Engineer: A tryptophan sits on a strand of our target, a head-tail adaptor protein, with a leucine and several basic residues around it. We start from an 83-residue minibinder.

Target: MDAGKLNDRITIKRLTRVSDNFGGYNSTLADVKTAWCDLKEKSGEIEMENGKRQHSIVVEIIMRKKTADEISVGDIFVVEGQTQKYRINDMYESDLKYYVKIKATKTD

Starting binder: SYRKFKRVLNKYKSKRKMRRLLKKLKKLFGNLEVGEDIDMLIDMADDVPDNKEIDINAVLGIMYYIYKYILKKYGFDLMKYMQ

In silico complex, binder last:
């Protein structure tokens, strides 16, 4: 199997809580890193949330293990040149040596 | 120009030639924004067994990005160098 075509570039962001100096917190998205990956859109899944049916767009990403070392479940990414945000739901070891597989869904 | 770059890059599919090219790029541009991309390419080349060739399609996107970056920012024509 080929080592994947790392043609997609994404920016990884992380939600960071910052004190507002009034006993509360503001949440901001801070850049973590840019990453090369192979991103493929998959079929959506129907999920029940609070009694509602939702259709989620799932993307699957192949990425080098070393690149993924600083990325965590819950992080957000944006594809270069786009504005759509995705939330990382899961990370798995892939069949390809030195690569990980990442699942993410559209988020707003 | 992407197709021409791919043809030139195909000349570097031997692991030894690719590593030599990438080490030169690291020496010249390793402390720039693309330094991490160069390091990643070195790691990818190192992953290939010595008796096998580099899959140019796997590295082409990153290599072309580096080519455009150093041409735009520094006027260095990597494609001329590789020929």
């Amino acid at each position: 199997m080929d080592a994947g075509k790392l043609n997609d570039r994404i920016t990884i962001k992380r939600l960071t809580r910052v004190s507002d100096n009034f006993g509360g917190y503001n949440s901001t998205l801070a850049d973590v890193k840019t990453a090369w990956c192979d991103l493929k859109e998959k079929s959506g899944e129907i999920e029940m949330e609070n009694g509602k049916r939702q259709h989620s767009i799932v993307v699957e990403i192949i990425m080098r293990k070393k690149t993924a070392d600083e990325i965590s479940v819950g992080d957000i990414f944006v594809v270069e040149g786009q504005t759509q945000k995705y939330r990382i739901n899961d990370m798995y070891e892939s069949d390809l040596k030195y690569y990980v597989k990442i699942k993410a869904t559209k988020t707003d | 120009s992407y197709r021409k770059f791919k043809r030139v890059l195909n000349k570097y599919k031997s692991k030894r030639k690719m590593r030599r090219l990438l080490k030169k790029l690291k020496k010249l541009f390793g402390n720039l924004e693309v330094g991490e991309d160069i390091d990643m390419l070195i790691d990818m080349a190192d992953d290939v067994p010595d008796n096998k060739e580099i899959d140019i399609n796997a590295v082409l996107g990153i290599m072309y990005y580096i080519y455009k970056y150093i041409l735009k920012k520094y006027g260095f024509d990597l494609m001329k160098y590789m020929q």

Analyst: That is target W36, which binder helices 3 and 4 both reach. Every structure and binding effect we discuss is computed, not measured.

Engineer: What does I to L at position 62 do?

Analyst: It scores far below the starting design. I62, on binder helix 4, rests against target L6 and W36, while the leucine design has no reliable placement. Both side chains are hydrophobic and equal in size, so shape probably matters here.

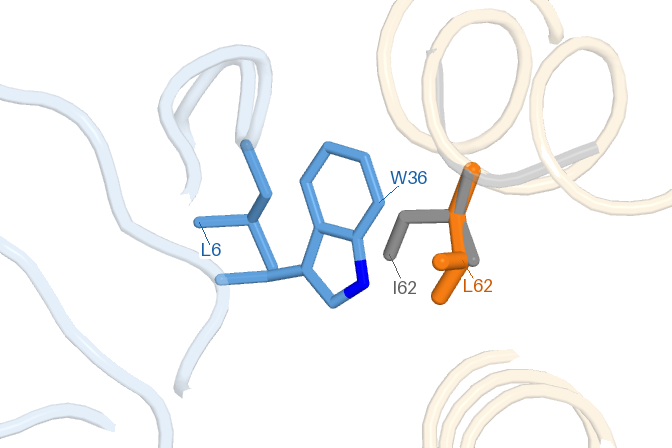
I to L at 62, overlaid on the earlier pose by target L6 and W36, with old side chain gray, new orange and target blue. Each close-up shows one of several predicted models, with close polar atoms joined by dashes; the description keeps to bonds found in a majority of the models.

Engineer: And D to N at position 43?

Analyst: That is predicted to weaken binding greatly. D43, on binder helix 3, forms a salt bridge with target K66. The amide keeps the size but drops the charge, which may be why the binding mode becomes uncertain.

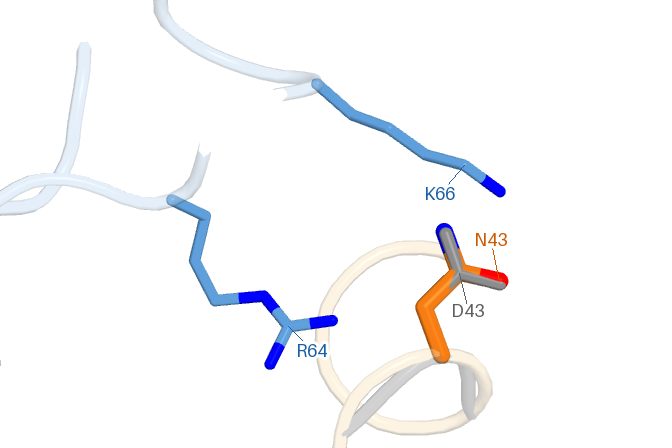
D to N at 43, overlaid on the earlier pose by target R64 and K66.

Engineer: What about D to H at position 37?

Analyst: It is expected to reduce affinity sharply. Binder D37, also on helix 3, hydrogen bonds to target W36. Histidine is bulkier and mostly neutral, perhaps a poorer partner for the indole NH, and no dependable complex emerges.

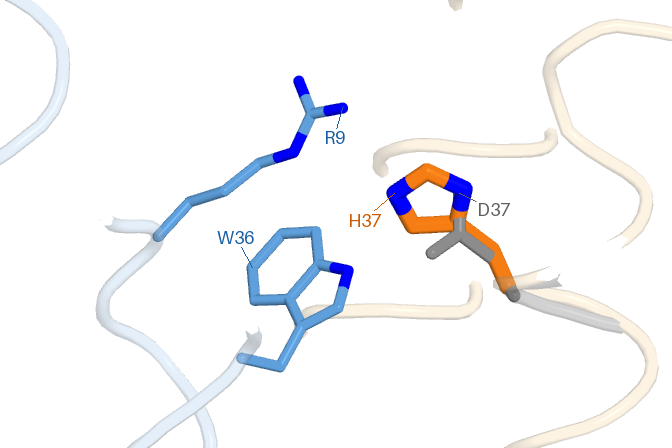
D to H at 37, overlaid on the earlier pose by target R9 and W36.

Engineer: Suppose we combine M to W at position 40, M to Q at 44 and A to N at 58.

Analyst: That design is far inferior by the score, with an unresolved interface. On binder helix 3, M40 lies against target W36 and R64, and M44 against L6 and R64. Binder A58, on helix 4, grazes target G4 and L6. Bulk and polarity change together, so no single mutation takes the blame.

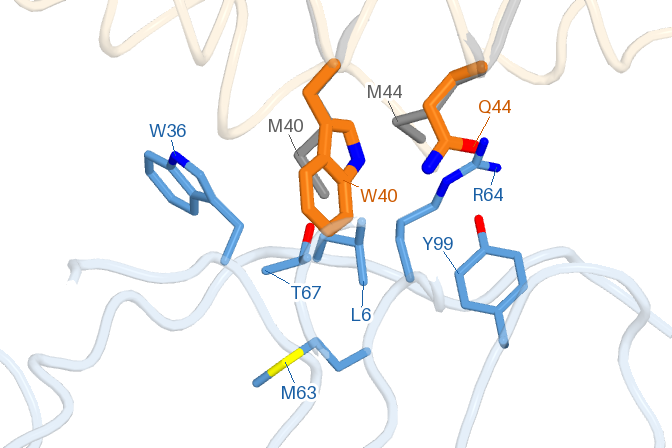
M to W at 40 and M to Q at 44, overlaid on the earlier pose by target L6, W36, R64 and neighbors.

Engineer: How does D to S at position 55 fare?

Analyst: It is predicted to destabilize the complex severely, leaving the binder's position unclear. D55 sits in a binder loop near target D2, so serine should relieve a repulsion between like charges. The contacts don't explain this result.

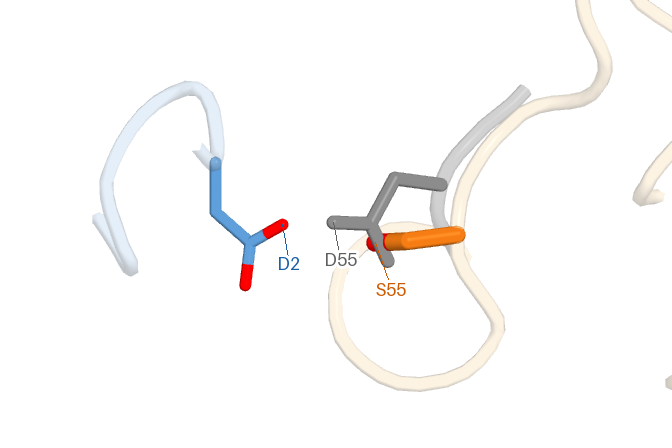
D to S at 55, overlaid on the earlier pose by target D2.

Engineer: And A to K at position 58?

Analyst: It scores well below the start and yields no trustworthy arrangement. A long, positive side chain replaces the binder's light touch on target G4 and L6. With target K5 between those residues, the charge may be unwelcome.

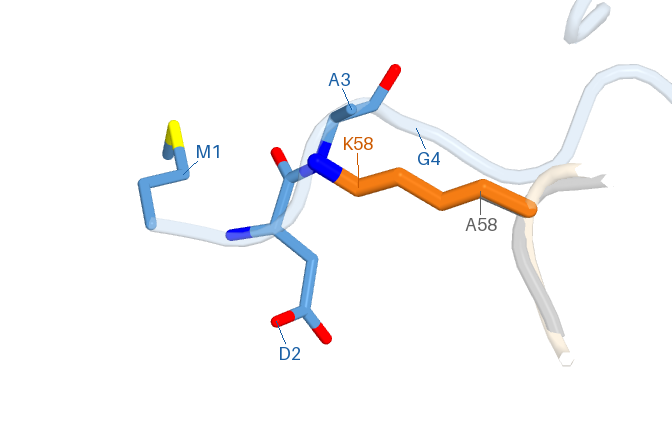
A to K at 58, overlaid on the earlier pose by target M1, D2, A3 and G4.

Engineer: What about N to E at position 57, A to M at 58 and Y to A at 65?

Analyst: Together they are expected to reduce affinity greatly. All lie on binder helix 4, where N57 contacts target K5, and Y65 hydrogen bonds to target R9 while lying against R9 and W36. Losing that ring could explain the uncertain docking, but its effect isn't isolated.

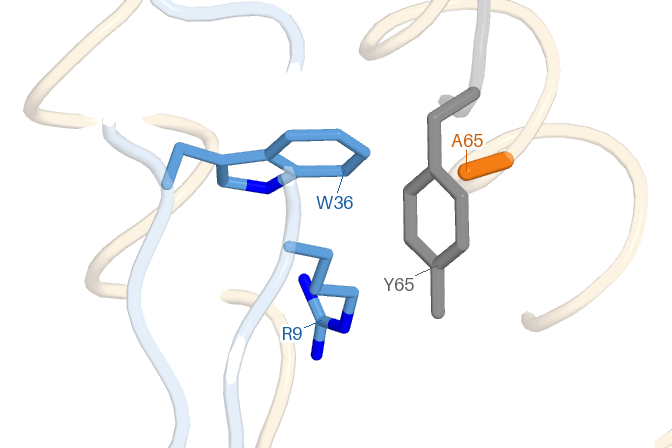
Y to A at 65, with target R9 and W36.

Engineer: What happens with M to P at position 44?

Analyst: The design is much inferior by the score, without a credible binding mode. Proline gives up methionine's reach toward target L6 and R64. It also lacks a backbone NH, so it may distort binder helix 3.

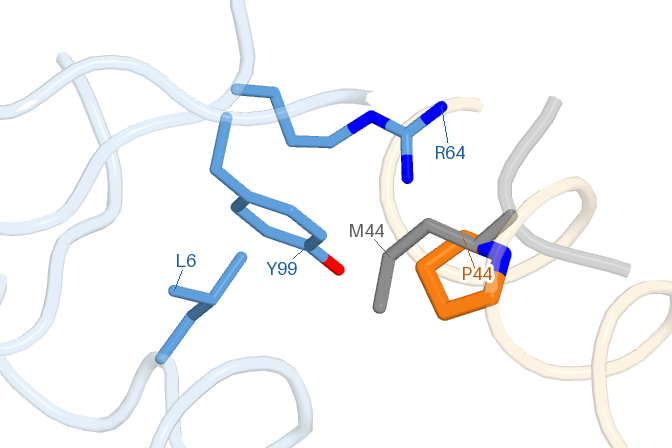
M to P at 44, with target L6, R64 and Y99.

Engineer: And Y to K at position 65?

Analyst: It is predicted to weaken binding substantially, and the model cannot settle on a complex. The binder trades a ring against target W36 and R9 for a positive charge near that arginine. Both lost packing and repulsion are plausible causes.

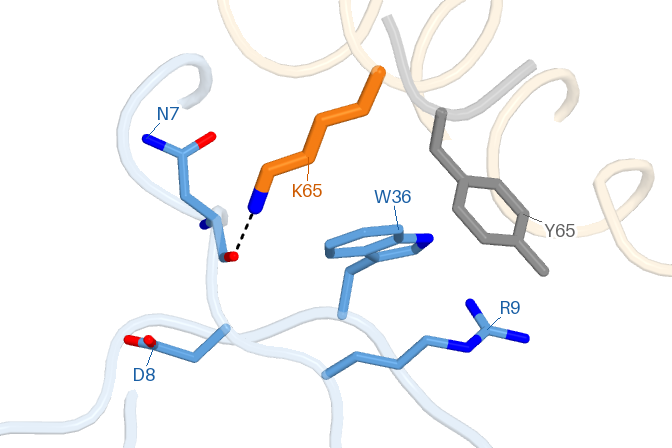
Y to K at 65, with target N7, D8, R9 and W36.

Engineer: What does I to P at position 62 give?

Analyst: It scores far above the start and becomes the current lead. Proline touches target L6 and W36, as isoleucine does. Elsewhere, binder E36 gains a salt bridge with target K33, and binder M40 reaches target L6. The compact ring may nestle better against the tryptophan or adjust helix 4, letting the binder seat differently.

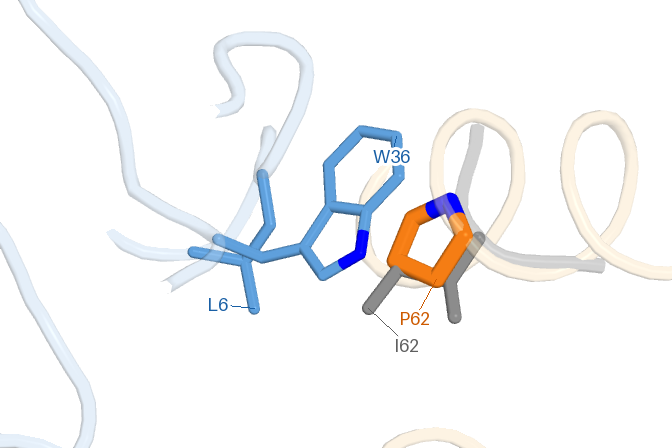
I to P at 62, with target L6 and W36.

Engineer: From that lead, what about E to Y at position 36, D to L at 37 and D to F at 47?

Analyst: The combination is predicted to destabilize the complex greatly. On binder helix 3, E36 pairs with target K33, D37 now only brushes target W36, and D47 pairs with target R64 and contacts Y98. Stripping acids from a helix facing basic residues likely explains the unreliable placement, though their shares are unknown.

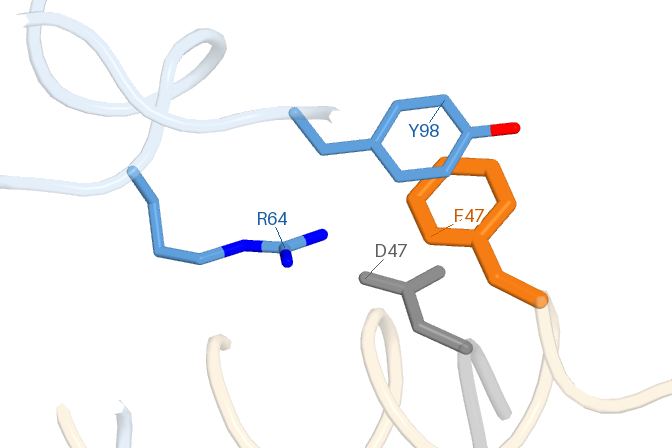
D to F at 47, with target R64 and Y98.

Engineer: And M to I at position 40, M to Y at 44 and D to L at 47?

Analyst: That scores far below the current lead, with no convincing interface. A branched residue and a ring replace the flexible methionines over target L6, W36 and R64, and leucine cannot keep the salt bridge to R64. Any of these could be responsible.

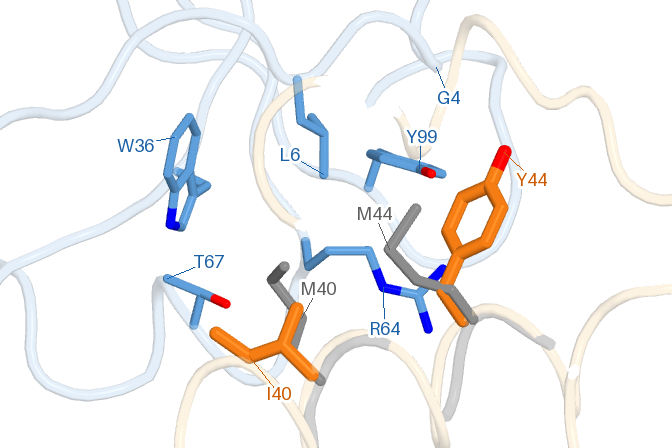
M to Y at 44 and M to I at 40, overlaid on the earlier pose by target L6, W36, R64 and neighbors.

Engineer: How about A to E at position 58?

Analyst: It is expected to enhance affinity, and this design becomes the current lead. Binder A58 makes a backbone hydrogen bond with target L6, whereas glutamate contacts target A3 and hydrogen bonds to Y99. Given the lysine result, an acid seems to suit this basic neighborhood better.

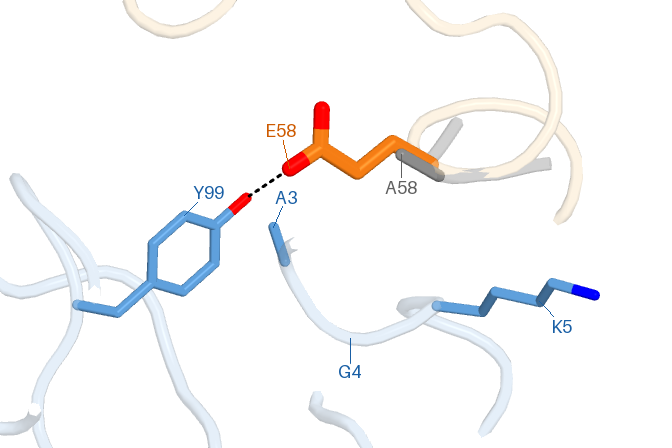
A to E at 58, with target A3, G4, K5 and Y99.

Engineer: And P to E at position 62?

Analyst: By the score it is far inferior to the current lead, and its orientation is undetermined. Glutamate would put a charge where proline meets the nonpolar surfaces of target L6 and W36, probably a costly place to shed water.

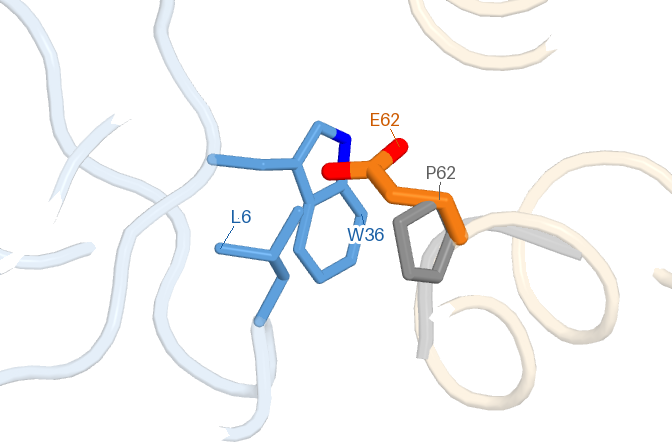
P to E at 62, overlaid on the earlier pose by target L6 and W36.

Engineer: What about M to Q at position 40, M to W at 44 and G to S at 61?

Analyst: These are predicted to strengthen binding, and all carry forward in the current lead. Binder Q40 exchanges methionine's packing on target L6, W36 and R64 for hydrogen bonds to the backbone of T34 and W36, plus contact with T67. Binder W44 keeps target L6 but leaves R64. On helix 4, S61 rests on target N7 and W36, which glycine only skims.

Binder E36 also gains a hydrogen bond to target T34, and binder D37 pairs with target R9 and contacts W36. Binder D43 loses its salt bridge to target K66, and binder E58 its bond to Y99. Satisfying the strand's backbone groups may help, but no mutation can be credited alone.

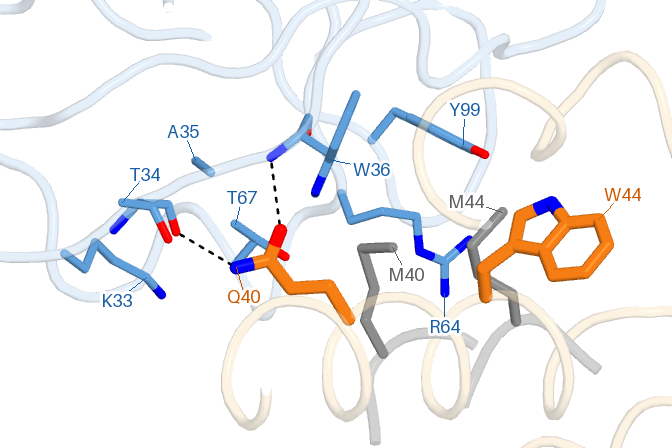
M to Q at 40 and M to W at 44, with target T34, W36, R64, T67 and neighbors.

Engineer: And Q to R at position 40?

Analyst: It is expected to reduce affinity markedly, with docking left in doubt. Glutamine's amide can both donate and accept hydrogen bonds along the backbone of target T34 and W36. Arginine's side chain is longer, positive and only donates, so it probably fits poorly.

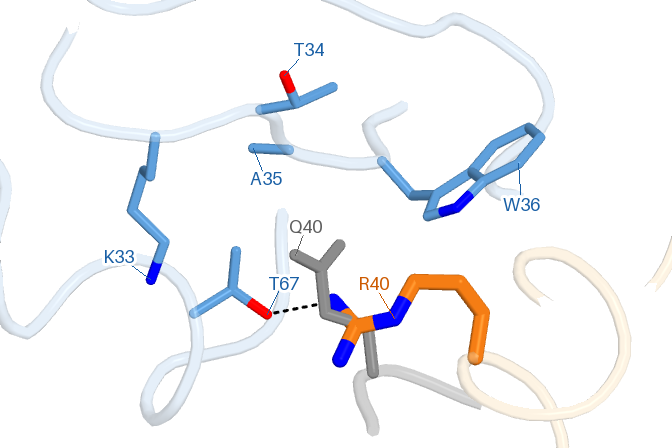
Q to R at 40, overlaid on the earlier pose by target K33, T34, A35, W36 and T67.

Engineer: What does N to E at position 57 do alone?

Analyst: It scores about level with the current lead, which stays. Asparagine grazes target N7 and glutamate grazes K5, while binder S61 gains a hydrogen bond to target N7. Position 57 appears peripheral.

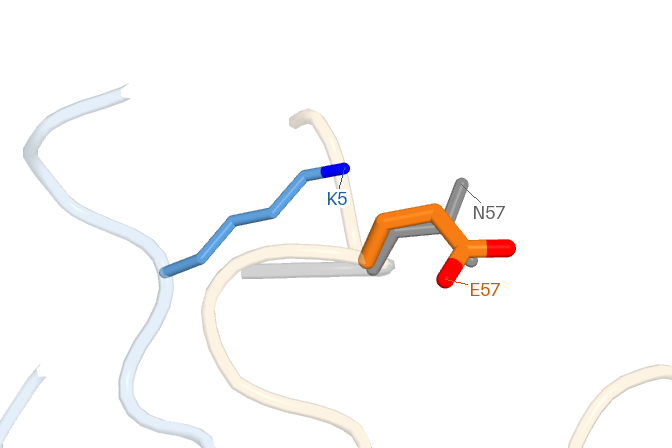
N to E at 57, with target K5.

Engineer: Which design comes out best overall?

Analyst: The one carrying Q40, W44, E58, S61 and P62. It scores far above the start, and its interface is confidently predicted.

Final binder: SYRKFKRVLNKYKSKRKMRRLLKKLKKLFGNLEVGEDIDQLIDWADDVPDNKEIDINEVLSPMYYIYKYILKKYGFDLMKYMQ

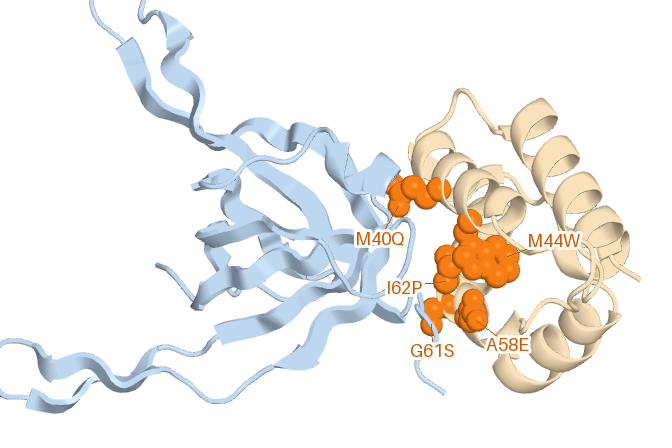
The final complex, with target pale blue, binder pale orange and side chains differing from the start as orange spheres.

Engineer: So what does this target want from a binder?

Analyst: The predictions favor close packing around target W36 and L6: compact proline at binder position 62, and tyrosine at 65, which also hydrogen bonds to target R9. They favor Q40 against the strand backbone, W44 on target L6 and a small S61, though only as a set.

Around that core they favor acids. In the final model, binder D37 pairs with target R9, binder D43 and D47 pair with target R64, binder E36 hydrogen bonds to target T34, and binder E58 lies against target K5. Binder position 57 accepts asparagine or glutamate.

They disfavor positive charge at binder positions 40, 58 and 65, leucine or glutamate at 62, proline at 44, and removing the helix 3 acids or the loop's D55.